# A nanobody against a bacterial glyoxalase-family protein

The surface this nanobody covers is largely nonpolar: a strand runs into a proline-rich loop and a short helix, with a tyrosine just beyond and acidic residues at the edges. It belongs to a bacterial protein of the glyoxalase/bleomycin resistance protein/dioxygenase superfamily.

Target sequence: MLTSFYPVICTPRIQESRAFYTDLLGFAPTFEADWYVSLRRPGPLPYELALLDPAHPTLPEAYRTPVRGLLLNLEVEDVDAEWERLVVGEGLKPELELRDEDFGQRHFIVADPGGVLVDVITPIPPSGDFAAQYVPAGDRPEAPTRTRTGVHSARDQDPRAAMDG

Starting nanobody: QVQLQESGGGLVQAGGSLRLSCAASGSINSSYFMGWYRQAPGKEREFVAAIIGDDSIYYADSVKGRFTISRDNAKNTVYLQMNSLKPEDTAVYYCAVWRIGASPHFYWGQGTQVTVSS

Predicted starting complex, target first:
């Protein structure tokens, strides 16, 4: 059973990216070091991400490179309010200006300091063409009802294990 | 799983009114759109109206001011009040329910015919 899921963004610009997510996007730090920062949105849902120095030896050597081609979707209740706050008020440069998409999004895109795109979205009804193409949802299996009985295994180089103590 | 049953279609003269109903079975919460699409012969299906959450309502420009969408949460039912009907409103009207998020789970009704005579 999966117990958590969060992206770890490899970037040499840890402090700049941390400030972006904390000061502009409402995340809070849950762990901070020179090589690793964990972030969580305050609230009941586990919206988490982390920043990692790509040079850190926990990564296999062939994969020690800054992230490329990542886009994070942030679905919000009022994307127009977020546009006014982030682009007009804070002066962030939009990489994609606020617009409606036929596939059912009203959104704009900004970039973090490391070039990770953040797509800020309010869902809207898709056009008939797109709506007609959606496959009907099937029945989902009912989730298991048993209580989880396992304990989390600690690993020497697992940043989560180091943080939880 | 959601199942949808439309009713209320029919034949009406231009300028008249109809009220469509769509009853949904299954679990529907504030993360679901409930709404209507329509399709005229030889044309593509088009958006008409939808409602989500606490009174977030959307209308196509062609029906704005003439059609009103509403819902009854106790009956799990969405309604489309269609006033000042025009021959251009002639179509099969489909109830639709879908969930927001990364993978929309779209459910369609069987459709109900609305015919507006001049």
């Amino acid at each position: 059973m999966l117990t958590s899921f969060y992206p770890v963004i490899c970037t040499p610009r840890i402090q700049e990216s941390r400030a972006f997510y904390t000061d502009l996007l409402g995340f809070a730090p849950t762990f901070e070091a020179d090589w690793y920062v964990s972030l969580r949105r305050p609230g009941p849902l586990p919206y988490e991400l982390a920043l990692l120095d790509p040079a850190h030896p926990t990564l296999p050597e062939a994969y020690r490179t800054p992230v490329r081609g990542l886009l994070l979707n942030l679905e919000v209740e009022d994307v127009d309010a977020e546009w006014e706050r982030l682009v007009v008020g804070e002066g962030l440069k939009p990489e994609l200006e606020l617009r409606d998409e036929d596939f059912g999004q009203r959104h704009f895109i900004v970039a973090d300091p490391g070039g990770v795109l953040v797509d800020v979205i309010t869902p809207i009804p898709p056009s008939g063409d797109f709506a007609a193409q959606y496959v009907p949802a099937g029945d989902r299996p009912e989730a298991p009802t048993r209580t989880r009985t396992g304990v989390h295994s600690a690993r020497d180089q697992d940043p989560r294990a180091a943080m939880d103590g | 799983q959601v199942q949808l049953q439309e009713s209320g279609g029919g034949l009406v003269q231009a300028g008249g009114s109809l009220r469509l109903s769509c009853a949904a079975s299954g679990s529907i919460n504030s993360s679901y759109f409930m709404g209507w699409y329509r399709q005229a012969p030889g044309k593509e299906r088009e958006f008409v109206a939808a409602i989500i959450g606490d009174d977030s309502i959307y209308y196509a420009d062609s029906v704005k001011g003439r059609f009103t969408i509403s819902r009854d949460n106790a009956k799990n039912t969405v309604y489309l009040q269609m006033n000042s009907l025009k021959p251009e409103d002639t179509a099969v009207y489909y109830c639709a329910v879908w969930r927001i998020g990364a993978s929309p789970h779209f459910y369609w009704g069987q459709g109900t015919q609305v015919t507006v005579s001049s």

Every verdict on binding here comes from scoring a predicted interface, so structures and outcomes alike are computed rather than measured. Residues are numbered sequentially along each chain, without an antibody numbering scheme. All swaps are in the binder, and each mutant is built on and compared with the working design, the best so far.

## The proline-rich stretch

What happens with p.Ile52Arg and p.Trp98Phe? Ile52, in CDR2, has no steady partner, while Trp98, in CDR3, rests on the target's Pro125 and Pro126.

The mutant ranks higher and becomes the working design. Arg52 grazes target Thr122 and Pro123, Phe98 keeps both prolines, and binder Ile100 gains target Gly104, Pro126 and Tyr134. The smaller ring may let CDR3 settle closer, though either swap could be responsible.

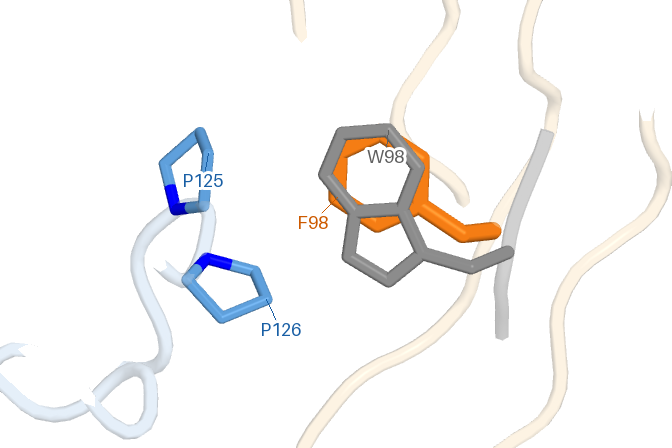
The p.Trp98Phe swap, with the old side chain gray, the new one orange, and target Pro125 and Pro126 blue. Throughout, dashed lines are the polar contacts of just the one model drawn; the text follows the consensus of the predictions, so the two can differ.

How about p.Tyr58Thr with p.Ile100Leu? Tyr58, in CDR2, covers target Ile124 and Pro125; Ile100, in CDR3, meets Gly104, Pro123, Pro126 and Tyr134.

The modelled interaction gets much weaker. Leu100 keeps the same partners, but Thr58 misses Ile124, and binder Ala102 loses its backbone hydrogen bond to target Glu75. Threonine is probably too small to replace the ring, and leucine's different branching may nudge the loop.

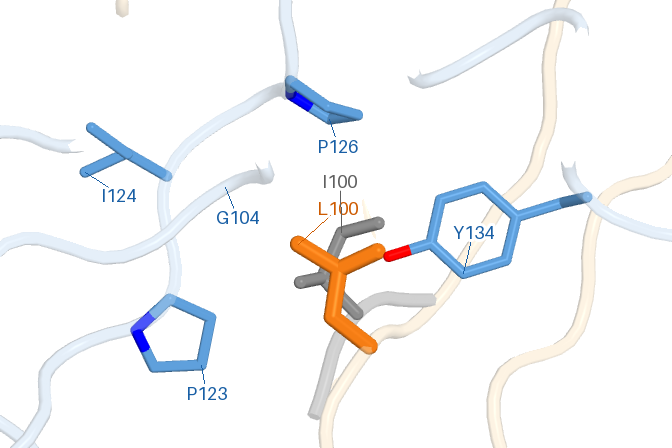
The p.Ile100Leu swap among target Gly104, Pro123, Pro126 and Tyr134.

## CDR3 and the face beside the helix

What do p.Ile100Phe and p.Phe106Met do? Ile100 fills the patch just described. Phe106, also in CDR3, lies against target Pro126, Ala131 and Tyr134, and shares a backbone hydrogen bond with Ala137.

This mutant underperforms in silico. The binder shifts, Phe100 retains only Pro123, and Met106 keeps the packing without the hydrogen bond. The Glu75 bond also goes, although binder Arg52 gains one to the backbone of target Glu77. A ring may be too bulky at position 100.

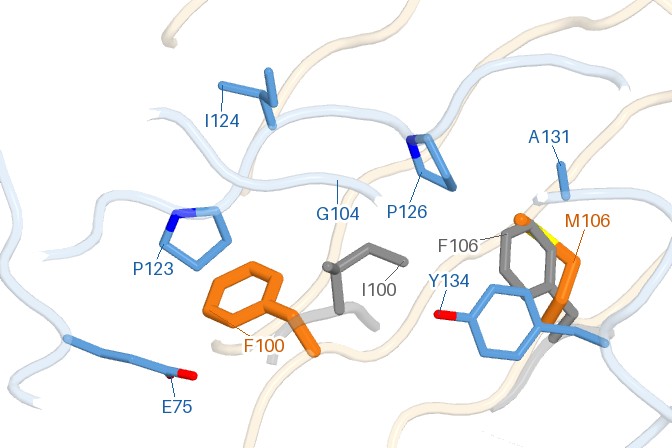
The p.Ile100Phe and p.Phe106Met swaps with target Pro123, Pro126, Ala131 and Tyr134.

What difference do added hydroxyls make, through p.Phe98Tyr and p.Phe106Tyr? Phe98 sits on target Pro125 and Pro126, and Phe106 on Pro126, Ala131 and Tyr134.

They are expected to hurt badly. Tyr98 holds its prolines, but Tyr106 leaves Pro126, and the bond to target Glu75 disappears. Plausibly, the hydroxyls cost both room and hydration against this nonpolar surface.

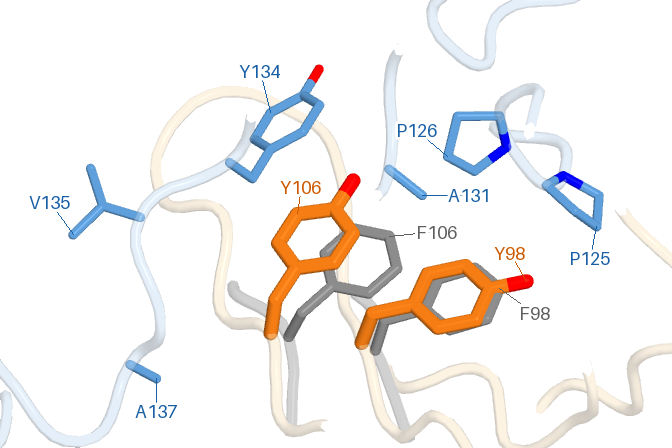
The p.Phe98Tyr and p.Phe106Tyr swaps near target Pro125, Pro126, Ala131 and Tyr134.

Where would you rank p.Phe33Val with p.Phe106Lys? Phe33, in CDR1, spans target Pro123, Ile124 and Pro125, while Phe106 bridges Pro126, Ala131 and Tyr134.

It ranks far lower. The binder cannot be placed reliably, so there are no new contacts to interpret. Shrinking one ring and replacing another with a charge likely removes important hydrophobic packing.

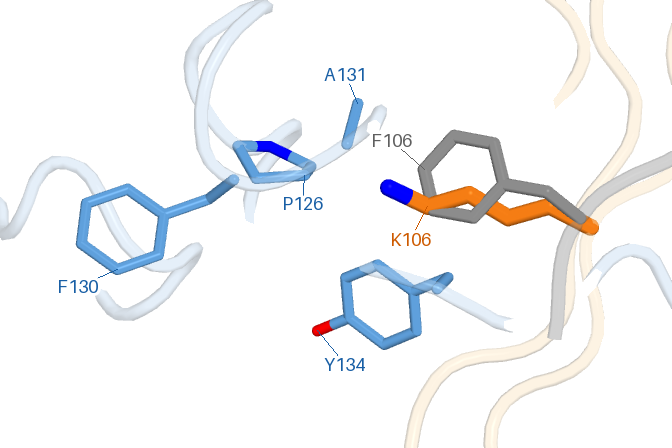
The p.Phe106Lys swap, laid onto the earlier pose, beside target Pro126, Phe130, Ala131 and Tyr134.

What follows from p.Tyr58Glu and p.Ile100Pro? Tyr58 leans on target Ile124 and Pro125, and Ile100 on Gly104, Pro123, Pro126 and Tyr134.

The result is a much weaker modelled interaction. Glu58 keeps only Pro125, and Pro100 only Pro126. Binder Phe106 loses its bond to target Ala137, and binder Glu44 presses against the like-charged target Asp129. Lost packing is a likely cause, perhaps compounded by proline's rigid backbone.

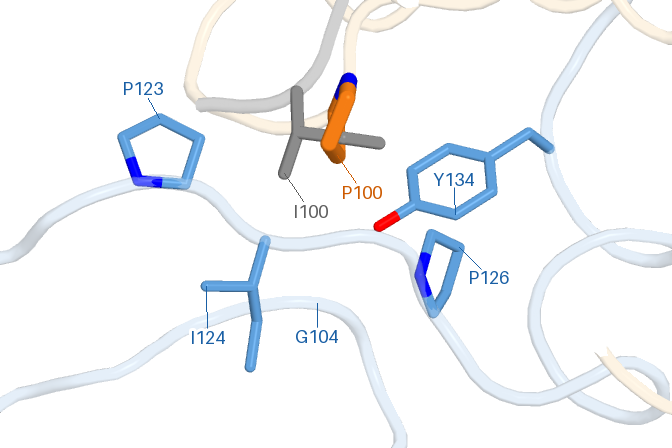
The p.Ile100Pro swap facing target Gly104, Pro123, Pro126 and Tyr134.

And p.Gly101Thr with p.Phe106Glu? Gly101, in CDR3, just brushes target Glu75; Phe106 has its usual seat on Pro126, Ala131 and Tyr134.

The mutant underperforms by a wide margin in silico, and no dependable pose emerges. A carboxylate presumably suits that nonpolar seat poorly, and losing glycine may also restrict the loop.

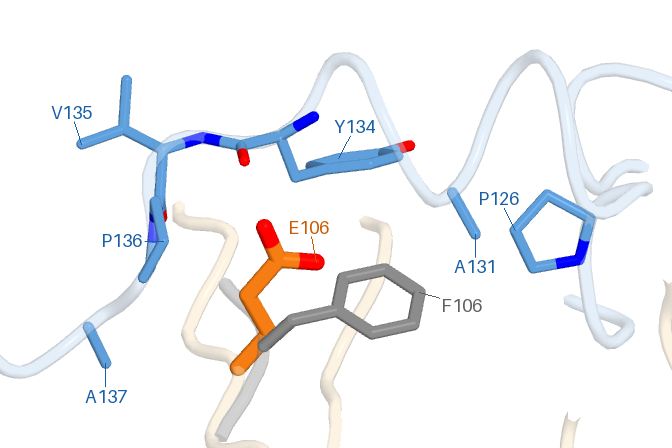
The p.Phe106Glu swap, laid onto the earlier pose, near target Pro126, Ala131 and Tyr134.

## CDR2 and the rim

What should we expect from p.Tyr32Asp in CDR1 and p.Asp54Arg in CDR2? Neither original residue touches the target steadily.

The pair is expected to help, and both swaps join the working design. Neither new residue makes steady contact either, so their contacts do not explain the gain.

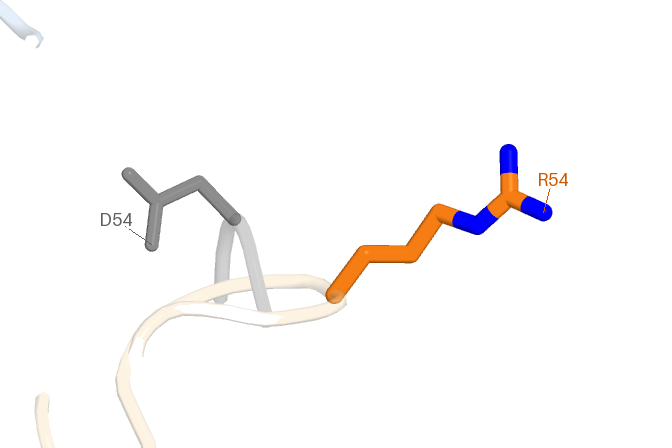
The p.Asp54Arg swap, with the old binder laid onto the new pose and no target residue close enough to draw.

How do p.Arg52His and p.Phe106Met fare? In the updated working design, Arg52 hydrogen-bonds to the backbone of target Pro123, and Phe106 still covers Pro126, Ala131 and Tyr134.

Together they rank lower. The pose moves, His52 has no lasting contact, and Met106 misses Pro126. Histidine may lack the reach of arginine, and methionine the broad face of a ring.

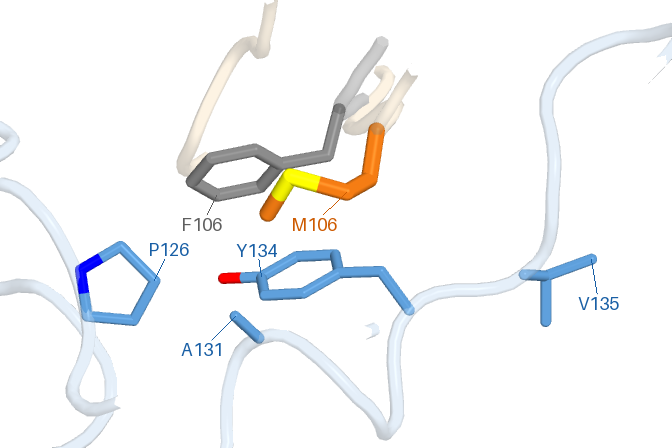
The p.Phe106Met swap against target Pro126, Ala131, Tyr134 and Val135.

What about p.Arg52Tyr with p.Ser103Asn? Arg52 has its bond to target Pro123, whereas Ser103, in CDR3, has no regular partner.

The modelled interaction weakens. The binder shifts, and neither new side chain holds onto the target. Losing arginine's contact with Pro123 seems the simplest explanation, though Asn103 may contribute.

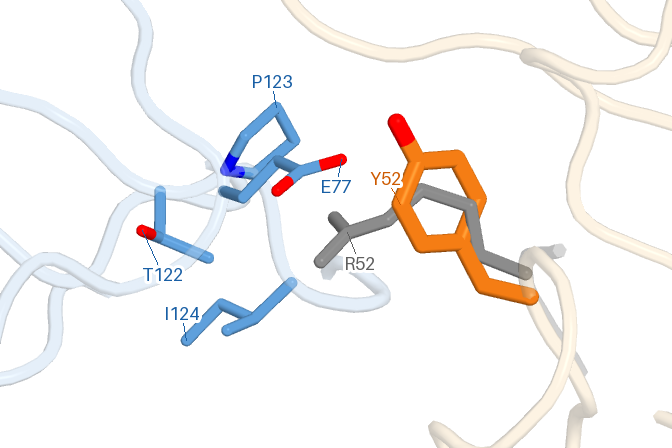
The p.Arg52Tyr swap near target Glu77, Thr122, Pro123 and Ile124.

What if the charge stays, with p.Arg52Lys alongside p.Ala102Val? Arg52 bonds to target Pro123, and Ala102, in CDR3, bonds through its backbone to target Glu75.

These swaps are expected to hurt. In a shifted pose, Lys52 and Val102 merely skim their respective partners, without the hydrogen bonds. Charge alone may not replace arginine's flat guanidinium group, or valine may crowd the loop.

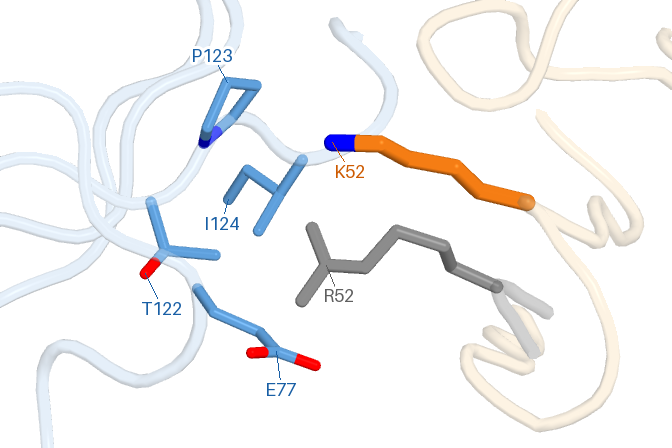
The p.Arg52Lys swap beside target Glu77, Thr122, Pro123 and Ile124.

## Along the CDR3 loop

Where do p.Phe33Met, p.Phe106Thr and p.Tyr107Val lead? Phe33 covers target Pro123 through Pro125, Phe106 meets Pro126, Ala131 and Tyr134, and Tyr107 has no steady contact.

This mutant ranks far below the working design. Met33 loses Pro123, Thr106 only brushes target Ala131 and Tyr134 through Ala137, and Val107 grazes Ala137. As the pose shifts, binder Ala50 gains target Pro125, but binder Phe98 and Ile100 shed contacts. Removing the rings appears to unsettle their neighbours too.

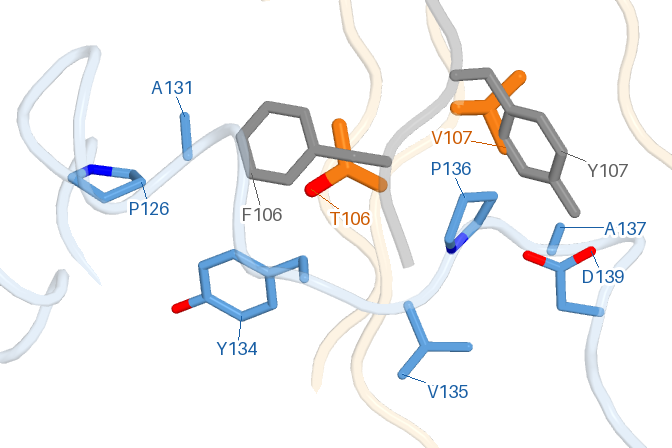
The p.Phe106Thr and p.Tyr107Val swaps with target Pro126, Ala131, Tyr134 and Ala137.

What becomes of a mutant carrying p.Pro104Leu and p.Phe106Ser? Binder Pro104 rests on target Tyr134, which Phe106 also touches along with Pro126 and Ala131.

It underperforms severely in silico. Leu104 keeps Tyr134, but Ser106 offers only a backbone bond to target Ala137. The binder shifts, its Ala50 replaces Phe98 on target Pro125, and the Glu75 bond is lost. A backbone bond apparently cannot make up for the missing ring.

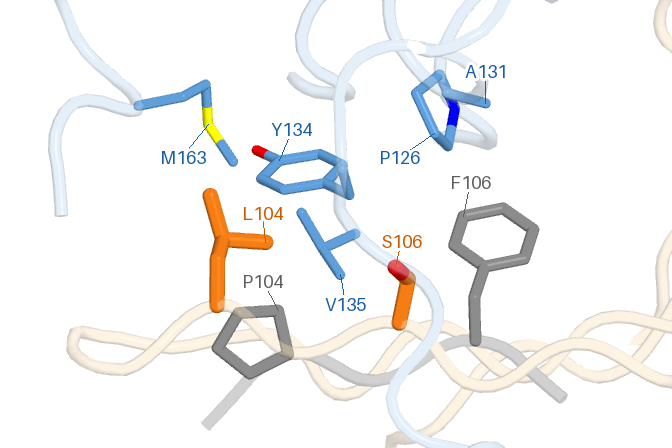
The p.Pro104Leu and p.Phe106Ser swaps near target Pro126, Ala131 and Tyr134.

How would you judge p.Ser31Ile, p.Ile100Val and p.His105Tyr? Ile100 currently touches target Gly104, Pro123 and Pro126; Ser31 in CDR1 and His105 in CDR3 lack steady partners.

The modelled interaction gets stronger, and all three swaps are carried forward. In the adjusted pose, Val100 keeps those partners and adds target Tyr134, while Ile31 and Tyr105 make no consistent contact. Binder Arg52 trades its hydrogen bond for packing against Pro123, so that bond seems dispensable. Valine may fit by keeping isoleucine's beta branch with less bulk, but its effect is not isolated.

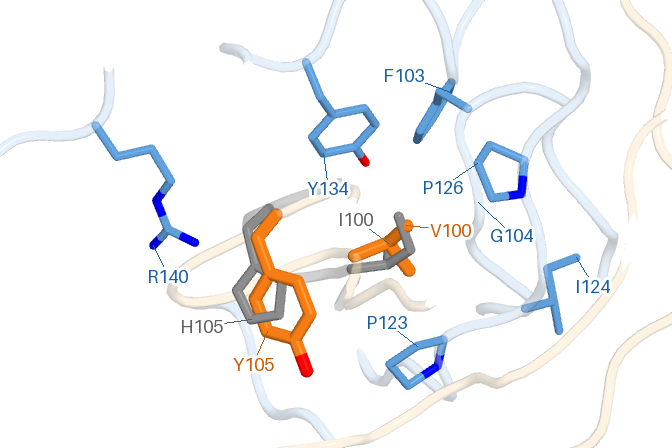
The p.Ile100Val and p.His105Tyr swaps with target Gly104, Pro123, Pro126, Tyr134 and Arg140.

What do p.Phe98Ile and p.Val100Met bring? Phe98 lies on target Pro125 and Pro126, and Val100 on Gly104, Pro123, Pro126 and Tyr134.

They are expected to hurt greatly. The pose changes, Ile98 has no steady contact, and Met100 keeps only the prolines. The Glu75 bond vanishes, and binder Glu44 meets target Asp129. Prolines stack well against aromatic faces, which may be what isoleucine lacks here.

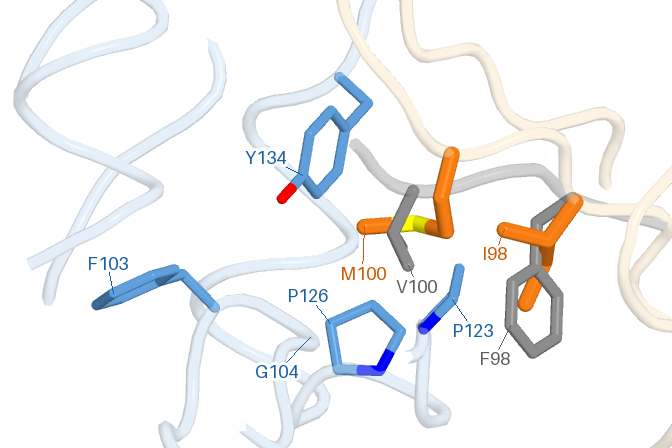
The p.Phe98Ile and p.Val100Met swaps, with the old binder laid onto the new pose, near target Gly104, Pro123, Pro126 and Tyr134.

## The whole interface

The best design carries p.Ser31Ile, p.Tyr32Asp, p.Ile52Arg, p.Asp54Arg, p.Trp98Phe, p.Ile100Val and p.His105Tyr. It ranks far above the start, and its interface is predicted with confidence.

Final sequence: QVQLQESGGGLVQAGGSLRLSCAASGSINSIDFMGWYRQAPGKEREFVAAIRGRDSIYYADSVKGRFTISRDNAKNTVYLQMNSLKPEDTAVYYCAVFRVGASPYFYWGQGTQVTVSS

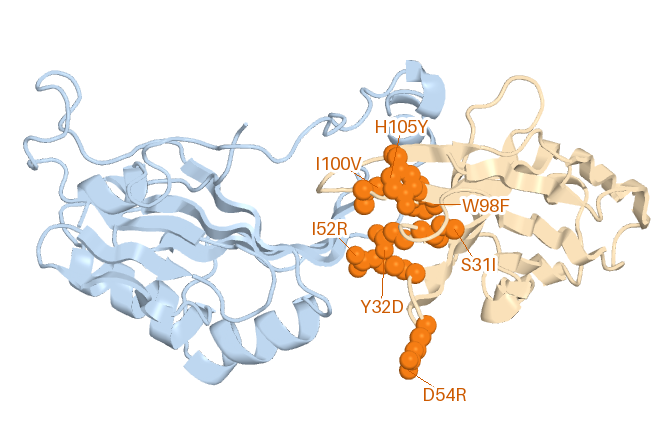
The final complex, with the target pale blue, the binder pale orange, and side chains that differ from the start as orange spheres.

So what does this target want? The predictions favor aromatic cover for its Pro123 to Pro126 stretch, supplied by binder Phe33, Tyr58 and Phe98. They also favor binder Phe106 against target Pro126, Ala131 and Tyr134: every mutant replacing it ranks lower. The framework's Tyr37, Phe47 and Trp108 add packing, and Tyr37 hydrogen-bonds to the backbone of target Pro126, though these positions go untested.

Around those rings, the models prefer a compact, beta-branched valine or isoleucine at binder position 100, arginine at 52, and a CDR3 shape that keeps Ala102 bonded to target Glu75. Because swaps always arrive together, each preference is an inference. On that evidence, avoid charged or small polar residues at binder position 106, added hydroxyls at 98 and 106 together, bulk or proline at 100, and the loss of rings that cover the target's prolines.